Editing an antibody Fv against a DUF2285 domain-containing protein

The target was a DUF2285 domain-containing protein from Mesorhizobium, possibly just one domain of it.

Target sequence: MPNKASAVSTHVPWSGHLTAYDREHQPIFLMLLQAWFEEAGVEEMAEILGIDPWEEPVRARDAVRSHLDRLVWQLLTTGLFKD

Starting Fv, with each chain numbered sequentially: VH: QVQLQESGPGLVAPSQSLSITCTVSGFSFSSNSFNWVRQPPGKGLEWLGMIFSSGRAYYNSALKSRLSISKDNSKSQVFLKMNSLHTDDTARYYCARGYDYSLLYWGQGTTVTVSS VL: DIVLTQSPASLSASVGETVTITCRASGNIYDQLAWYQQKQGKSPQLLVYYGSNLADGVPSRFSGSGSGTQYSLKINSLQPDDFGSYYCQHSVNGRTFGGGTKLEIK

Here is the predicted structure of the unmutated complex.
């Protein structure tokens, strides 16, 4: 189920504009958005990111937080997921 | 409103297989993970395993060879199967929703007795 | 595997007292420690997650603390409803529970 196209970064590249990373990983951000609204925890979100939360607990937490922070920015500033 | 309800056979003979169903309502099933935990009479809690939303399952290493966890999204159900039962498998079996490295919502559990 | 040693195994206390239960991990658990309360004949209920965060609806007289390998659950001003069993649990390479602490009325 995880998207194989490219591995996620532990720390999302940050910009005040949409980035190539944002566009390349839009399906993952959509999956995270749904998981967040359904109150899934960090373990499930790490699985969505393709990171094993048992073997890499620090990387999992860092990546989930970084992607959620970027997702919030996307929602508030771009209208990218306005459906 | 959130409900997890376990349903199992009650009494099972040794060497046979156990099947328990957890039926979930009151929150989205398909985007969440689910865990199985058991508690023998008068004893502590033992984690058996879990299933992620993807369908990928993880198991307690000591029991892994006897366990299978699966789910059916269309029915909002999680299944536990345990083979080769011993009397030591007598316990109350719980399903629980995972959240942030913990178990947030628990079912009421179902008692399984393994006896001849 | 990372083992949790929970102490004491049983504890007697009076209503109004303050008690502390400890949980020691044999290795780093990255603050991924939860506490549960289980009253006689009932399912466990989450009290604390990530070492110190109270779950919704849990009274503020409960508090979790600790980091690394040492964690504690403190219950201030015990109420009659607080007697029961308490379990800690970590989530590194699966989930592992401590042996439990039975809290009984003195």
């Amino acid at each position: 189920m995880p998207n194989k196209a490219s591995a996620v970064s532990t720390h999302v590249p940050w910009s005040g504009h949409l980035t190539a990373y944002d566009r390349e990983h839009q399906p993952i951000f959509l999956m995270l958005l749904q998981a967040w609204f359904e109150e899934a925890g960090v373990e499930e979100m790490a699985e969505i990111l393709g990171i094993d939360p048992w073997e890499e607990p620090v990387r999992a937490r860092d990546a989930v937080r970084s992607h959620l922070d970027r997702l919030v920015w996307q929602l508030l500033t771009t209208g990218l997921f306005k459906d | 409103q959130v409900q997890l309800q376990e349903s199992g056979p009650g009494l099972v003979a040794p060497s046979q297989s156990l099947s328990i169903t957890c039926t979930v309502s009151g929150f989205s099933f398909s985007s969440n993970s689910f865990n199985w935990v058991r508690q023998p009479p008068g004893k502590g809690l033992e984690w058996l395993g879990m299933i992620f939303s993807s369908g990928r399952a993880y198991y307690n290493s000591a029991l892994k060879s006897r366990l299978s966890i699966s789910k059916d999204n269309s029915k909002s159900q999680v299944f536990l199967k345990m083979n080769s039962l011993h009397t030591d498998d007598t316990a109350r079996y719980y399903c629980a929703r995972g959240y942030d490295y913990s178990l947030l919502y628990w079912g009421q559990g179902t008692t399984v007795t393994v006896s001849s | 595997d990372i083992v949790l040693t929970q102490s004491p195994a049983s504890l007697s206390a009076s209503v109004g007292e303050t008690v502390t239960i400890t949980c020691r991990a044999s290795g780093n658990i990255y603050d991924q420690l939860a506490w549960y309360q289980q009253k006689q004949g009932k399912s466990p209920q989450l009290l604390v997650y990530y070492g110190s965060n109270l779950a919704d609806g849990v009274p503020s007289r409960f508090s979790g603390s600790g980091s690394g390998t040492q964690y504690s659950l403190k219950i201030n001003s015990l109420q009659p409803d607080d007697f029961g069993s308490y379990y800690c649990q970590h989530s590194v390479n699966g989930r592992t529970f401590g042996g439990g602490t039975k809290l009984e009325i003195k």

The structures and binding effects described here, however plausible, were all computed and none was measured.

The first mutant, heavy-chain S28N, was predicted to be tolerated, and the starting Fv stayed as the working design. This CDR-H1 serine had hydrogen-bonded to target E38 and rested against it. Asparagine kept only the packing, while heavy-chain framework W47 picked up target W54. The hydrogen bond therefore seemed dispensable.

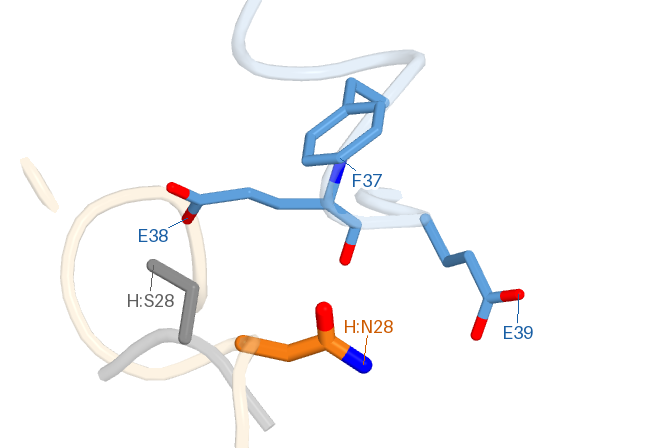
Heavy-chain S28N beside target F37, E38 and E39, with the old side chain gray, the new one orange and target residues blue. Here and below, any dashes link polar atoms that lie close in one sampled model; the description keeps to bonds found in a majority of the models.

Heavy-chain D100Y was predicted to be severely damaging. The CDR-H3 aspartate had hydrogen-bonded to the backbone of target V42, at the start of a helix, where exposed amide groups often welcome a carboxylate. Tyrosine may have been a poor substitute, but the mutant could not be placed reliably enough to tell.

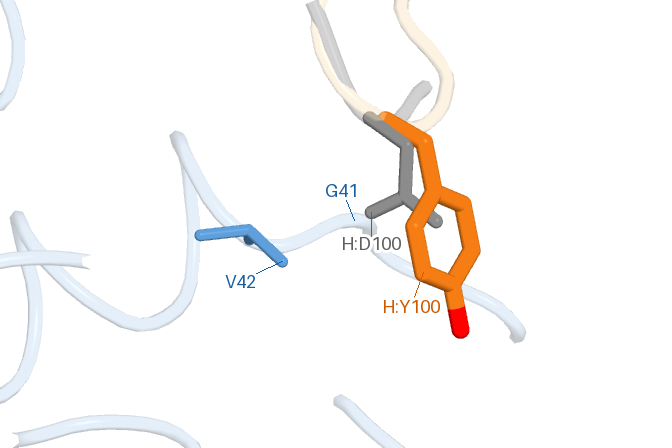
Heavy-chain D100Y laid onto the earlier pose, near target G41 and V42.

Heavy-chain F52I + S53D was predicted to bind far worse. In CDR-H2, F52 had covered target E43, E44, E47, P53 and W54, while S53 hydrogen-bonded to target E44. No dependable binding geometry emerged. An aspartate facing a glutamate would be expected to repel it, although the two edits could not be judged separately.

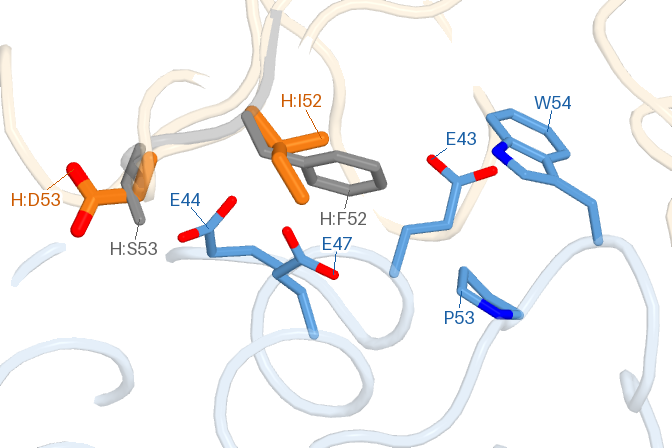
Heavy-chain F52I + S53D laid onto the earlier pose, with target E43, E44, E47, P53 and W54.

Heavy-chain S28Y was predicted to be advantageous and became the working design. Like asparagine, tyrosine gave up the hydrogen bond to target E38, kept the packing and brought heavy-chain W47 against target W54. Those shared contacts could not explain the gain, though a broad ring may have covered the glutamate's carbon stem better.

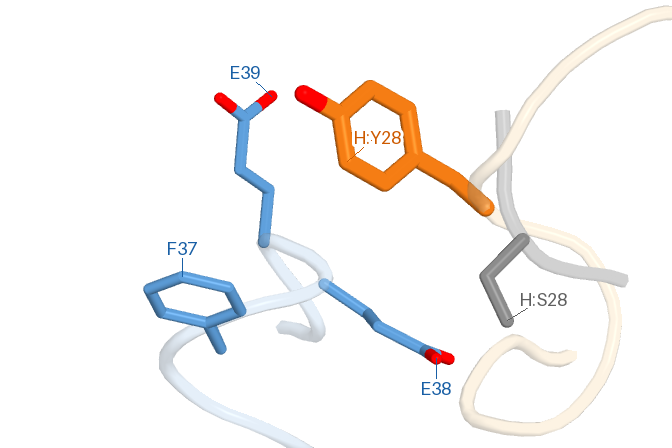
Heavy-chain S28Y with target F37, E38 and E39.

Heavy-chain S31R was predicted to destabilize the complex. The CDR-H1 serine had both packed against target E38 and hydrogen-bonded to it. Arginine replaced that bond with a salt bridge, and heavy-chain F52 lost its packing on target E44. Complementary charge apparently did not compensate for putting a long, flexible side chain where a short one fitted.

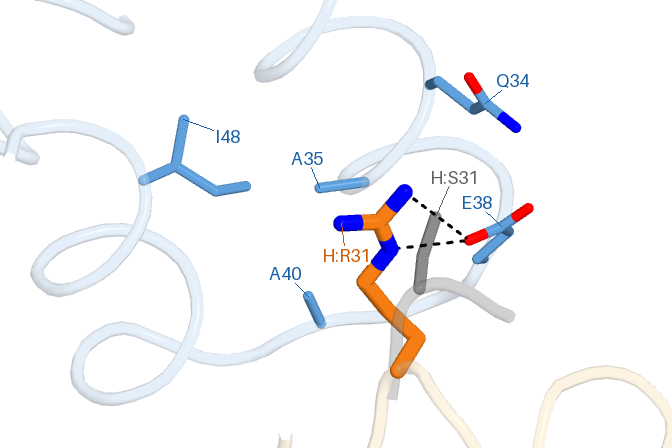
Heavy-chain S31R among target Q34, A35, E38, A40 and I48.

Heavy-chain R97K was predicted to leave binding about unchanged and was not kept. Lysine preserved this CDR-H3 arginine's hydrogen bond to the backbone of target E39, suggesting that either positive donor would serve. New contacts from heavy-chain R56 and Y58 to target D52 brought no clear benefit.

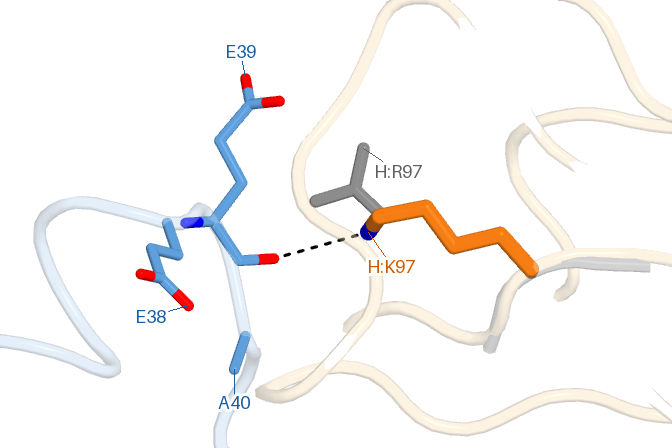
Heavy-chain R97K next to target E38, E39 and A40.

Heavy-chain S102T was predicted to be tolerated, without displacing the working design. Neither serine nor threonine at this CDR-H3 position touched the target consistently, so the extra methyl group probably had little to affect.

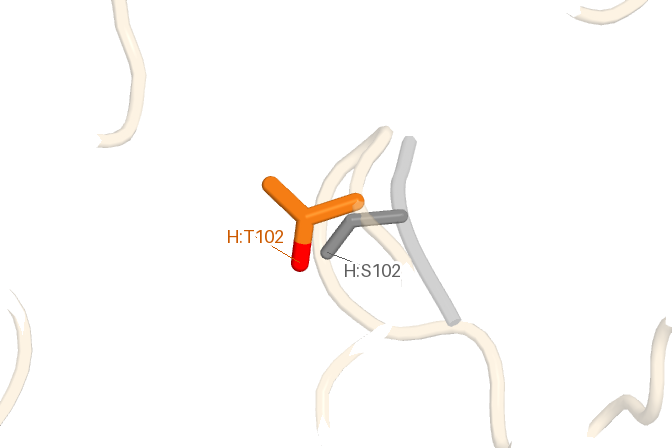
Heavy-chain S102T, with no target residue near enough to draw.

Heavy-chain Y101T was predicted to bind worse. The CDR-H3 tyrosine had lain against target V42, E43, P53 and W54, with hydrogen bonds from its own backbone to E43 and to the backbone of P53. Threonine retained only packing on E43. It was presumably too short to span from the target's helix to the neighboring loop.

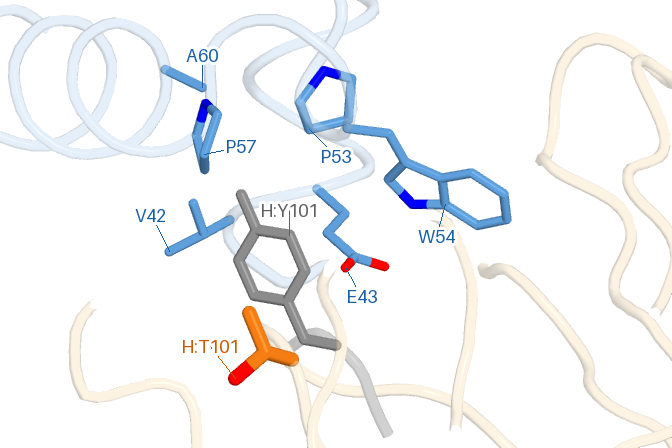
Heavy-chain Y101T with target V42, E43, P53, W54, P57 and A60.

Heavy-chain F52R + D100H was predicted to destabilize the complex greatly. Arginine formed a salt bridge with target E47 and packed on P53 and W54, but left E43 and E44, which phenylalanine had covered. Histidine kept the aspartate's bond to the target V42 backbone. Elsewhere, heavy-chain N32 and S53 lost backbone-mediated bonds to target E38 and E44, respectively. The pair may have unsettled the wider fit, with neither edit clearly responsible.

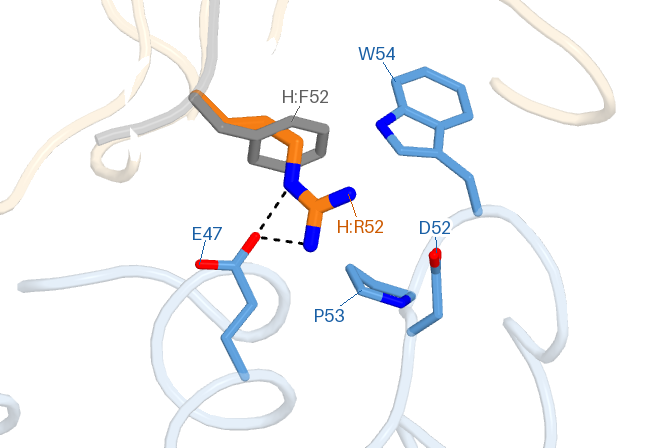
Heavy-chain F52R with target E47, D52, P53 and W54, the old binder laid onto the new pose.

Heavy-chain S33R + S53D was predicted to be highly damaging. S33 in CDR-H1 had only grazed target E44, whereas S53 had hydrogen-bonded to it, and the mutant had no trustworthy pose. Both mutants containing S53D had now fared very badly, consistent with charge repulsion, but crowding by arginine could also have contributed.

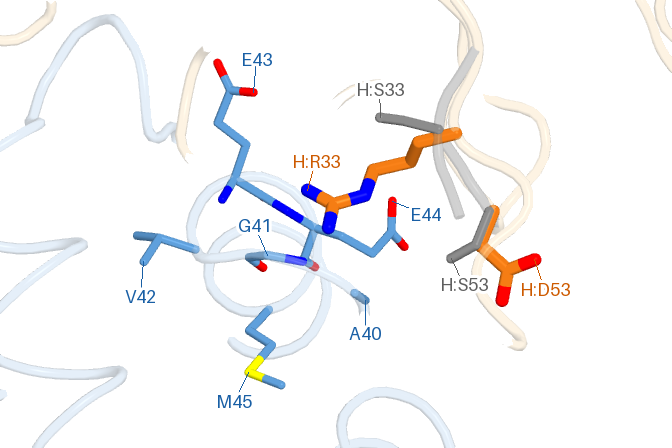
Heavy-chain S33R + S53D laid onto the earlier pose, beside target A40 through M45.

Heavy-chain F52A + S54R was predicted to bind worse. Alanine gave up the ring's packing along the target's acidic helix and scarcely reached E47. Arginine lost the CDR-H2 serine's hydrogen bond to target E47 and only brushed target M31, E47 and I48, forming no salt bridge. Either loss could have mattered.

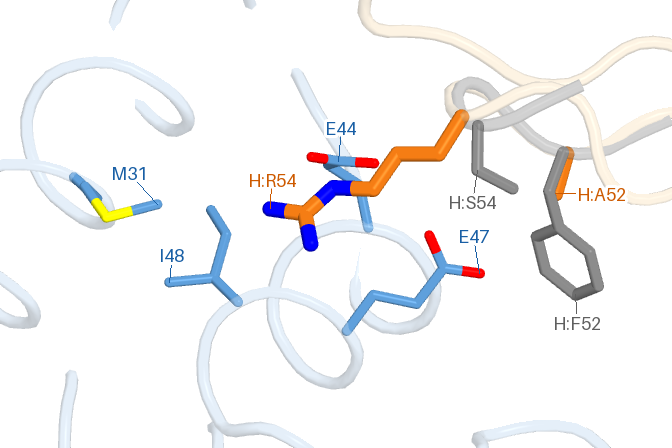
Heavy-chain F52A + S54R with target M31, E44, E47 and I48, the old binder laid onto the new pose.

For heavy-chain N32F, the predicted effect was severe damage. The CDR-H1 asparagine had hydrogen-bonded to the backbone of target E38, which a phenylalanine side chain cannot do, and the ring made only glancing contact with target E38 and E44. Heavy-chain R97 and Y101 also lost their bonds to the target backbone at E39 and P53, suggesting that the disturbance spread to CDR-H3.

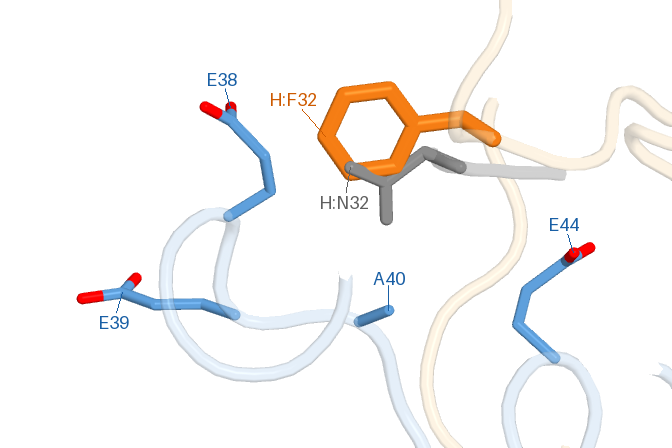
Heavy-chain N32F near target E38, E39, A40 and E44.

Light-chain N93R was predicted to be tolerated and was left behind. The CDR-L3 asparagine had hardly reached target W54 and E55. Arginine packed against both without forming a salt bridge, and this added contact appeared to be worth little.

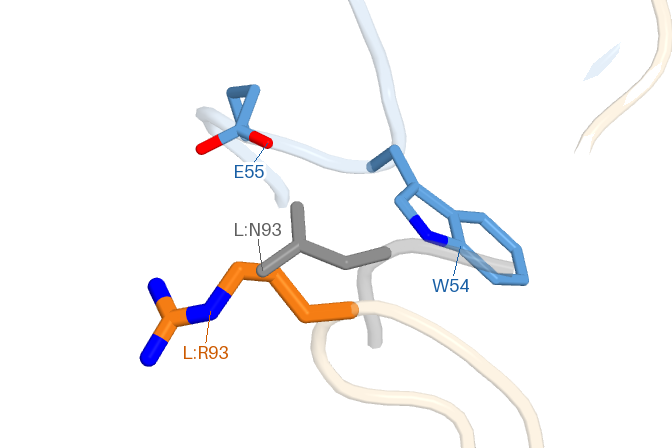
Light-chain N93R beside target W54 and E55.

Heavy-chain S31M was predicted to be damaging. Methionine packed on target A35 and E38 but lost the serine's hydrogen bond to E38. Since arginine had also done worse here, the position seemed to favor a small hydroxyl-bearing residue over a long one, charged or hydrophobic.

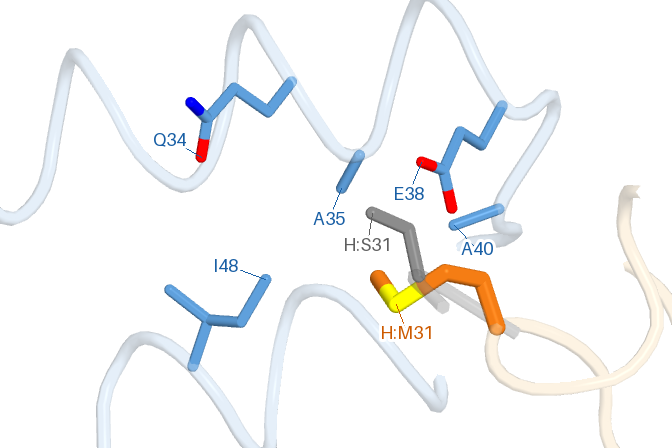
Heavy-chain S31M among target Q34, A35, E38, A40 and I48.

Heavy-chain N32H + Y99K was predicted to stabilize the complex, and both edits joined the working design. Histidine kept the bond to the target E38 backbone that phenylalanine had lost. In CDR-H3, tyrosine had packed on target A40 and G41; lysine stayed against G41 and hydrogen-bonded to the backbone of target E39. Heavy-chain R56 gained a salt bridge with target D52, while heavy-chain F52 shifted from target E44 and E47 toward W54. A positive donor plausibly suited this acidic surface, but the credit belonged to the pair.

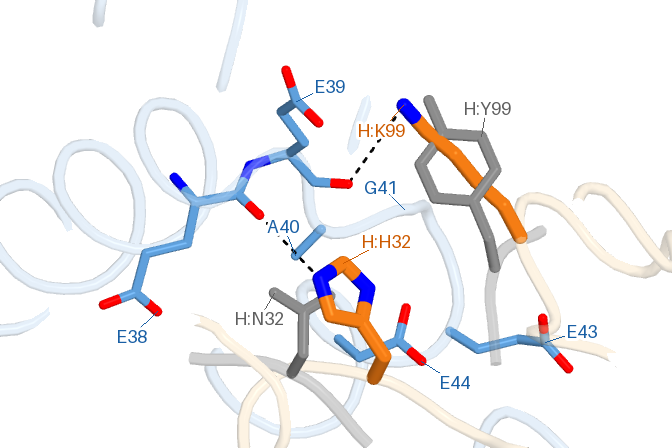
Heavy-chain N32H + Y99K with target E38, E39, A40, G41, E43 and E44.

Heavy-chain K99I + light-chain G94R was predicted to bind much worse. Isoleucine still packed on target G41 but lacked the lysine's charge and its bond to the target E39 backbone. In CDR-L3, arginine only skimmed target W54, as glycine had. Heavy-chain Y101 also lost contact with target P57. The lost charge or a strained light-chain loop might have been responsible, since glycine can adopt backbone shapes that other residues resist.

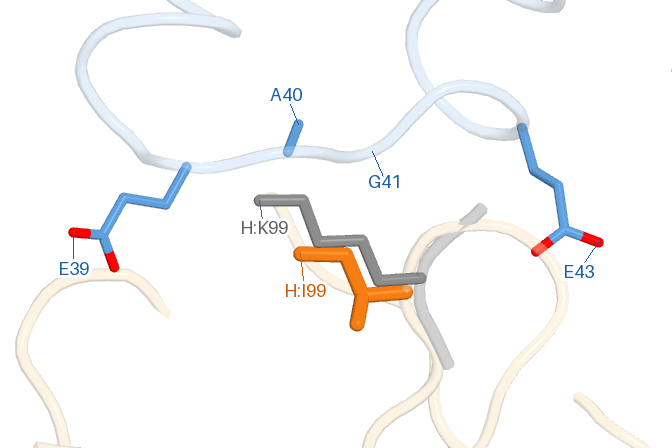
Heavy-chain K99I beside target E39, A40, G41 and E43.

Heavy-chain F52L was predicted to bind better and became the working design. Phenylalanine had been packing on target E43, P53 and W54, whereas leucine lay against E43 and E47. Heavy-chain S53 regained its backbone bond to target E44, and heavy-chain Y58 bonded to target D52, although heavy-chain K99 lost its bond to target E39. A somewhat smaller hydrophobe may have let CDR-H2 settle against the helix. Isoleucine, arginine and alanine had been tried here only alongside other edits, so their own effects remained uncertain.

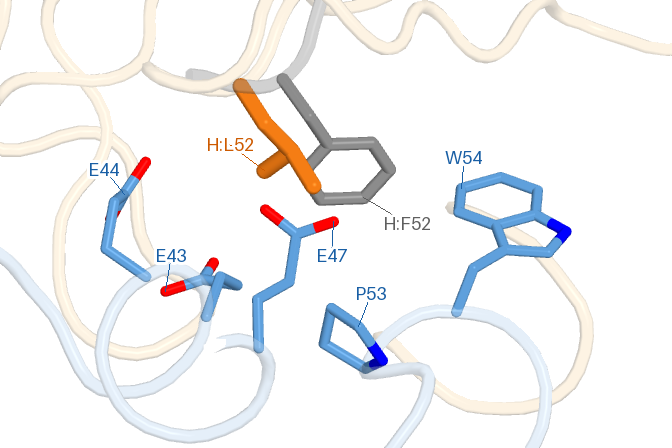
Heavy-chain F52L with target E43, E44, E47, P53 and W54.

That mutant was the best overall. It carried heavy-chain S28Y + N32H + F52L + Y99K with an unchanged light chain, had a confidently modelled interface, and was predicted to bind far better than the starting Fv.

Final sequence: VH: QVQLQESGPGLVAPSQSLSITCTVSGFYFSSHSFNWVRQPPGKGLEWLGMILSSGRAYYNSALKSRLSISKDNSKSQVFLKMNSLHTDDTARYYCARGKDYSLLYWGQGTTVTVSS VL: DIVLTQSPASLSASVGETVTITCRASGNIYDQLAWYQQKQGKSPQLLVYYGSNLADGVPSRFSGSGSGTQYSLKINSLQPDDFGSYYCQHSVNGRTFGGGTKLEIK

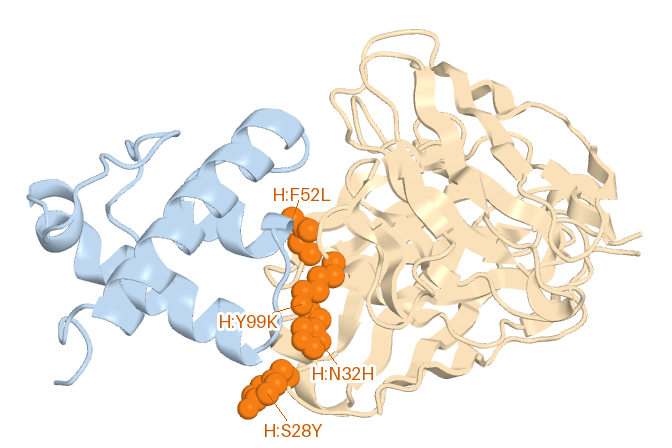
The final complex, with the target pale blue, the binder pale orange and side chains that differ from the start as orange spheres.

The predictions favored a binder that met this acidic target with well-placed hydrogen bonds and close packing. Around target F37 and E38, that meant tyrosine at heavy-chain 28, serine at 31 and a backbone-bonding asparagine or histidine at 32. The target's E39 to G41 loop suited a positive donor at heavy-chain 97 and, with H32 present, lysine at 99. Along the target's V42 to E47 helix, the preferred heavy-chain residues were leucine at 52, serines at 33, 53 and 54, aspartate at 100 and tyrosine at 101, which also reached target P53 and P57.

Other contacts supported the final model but were never tested by editing. Heavy-chain W47, M50 and Y58 packed on target W54, heavy-chain R56 and light-chain R95 paired with target D52 and E43, respectively, and light-chain Y30, Q32 and Y50 met target R61.

The predictions argued against long side chains at heavy-chain 31, phenylalanine at 32, tyrosine at 100, a short residue at 101 and, less certainly, aspartate at 53. Opposite charge alone was a poor guide, since no mutant that introduced an arginine was predicted to bind better, even when it formed a salt bridge.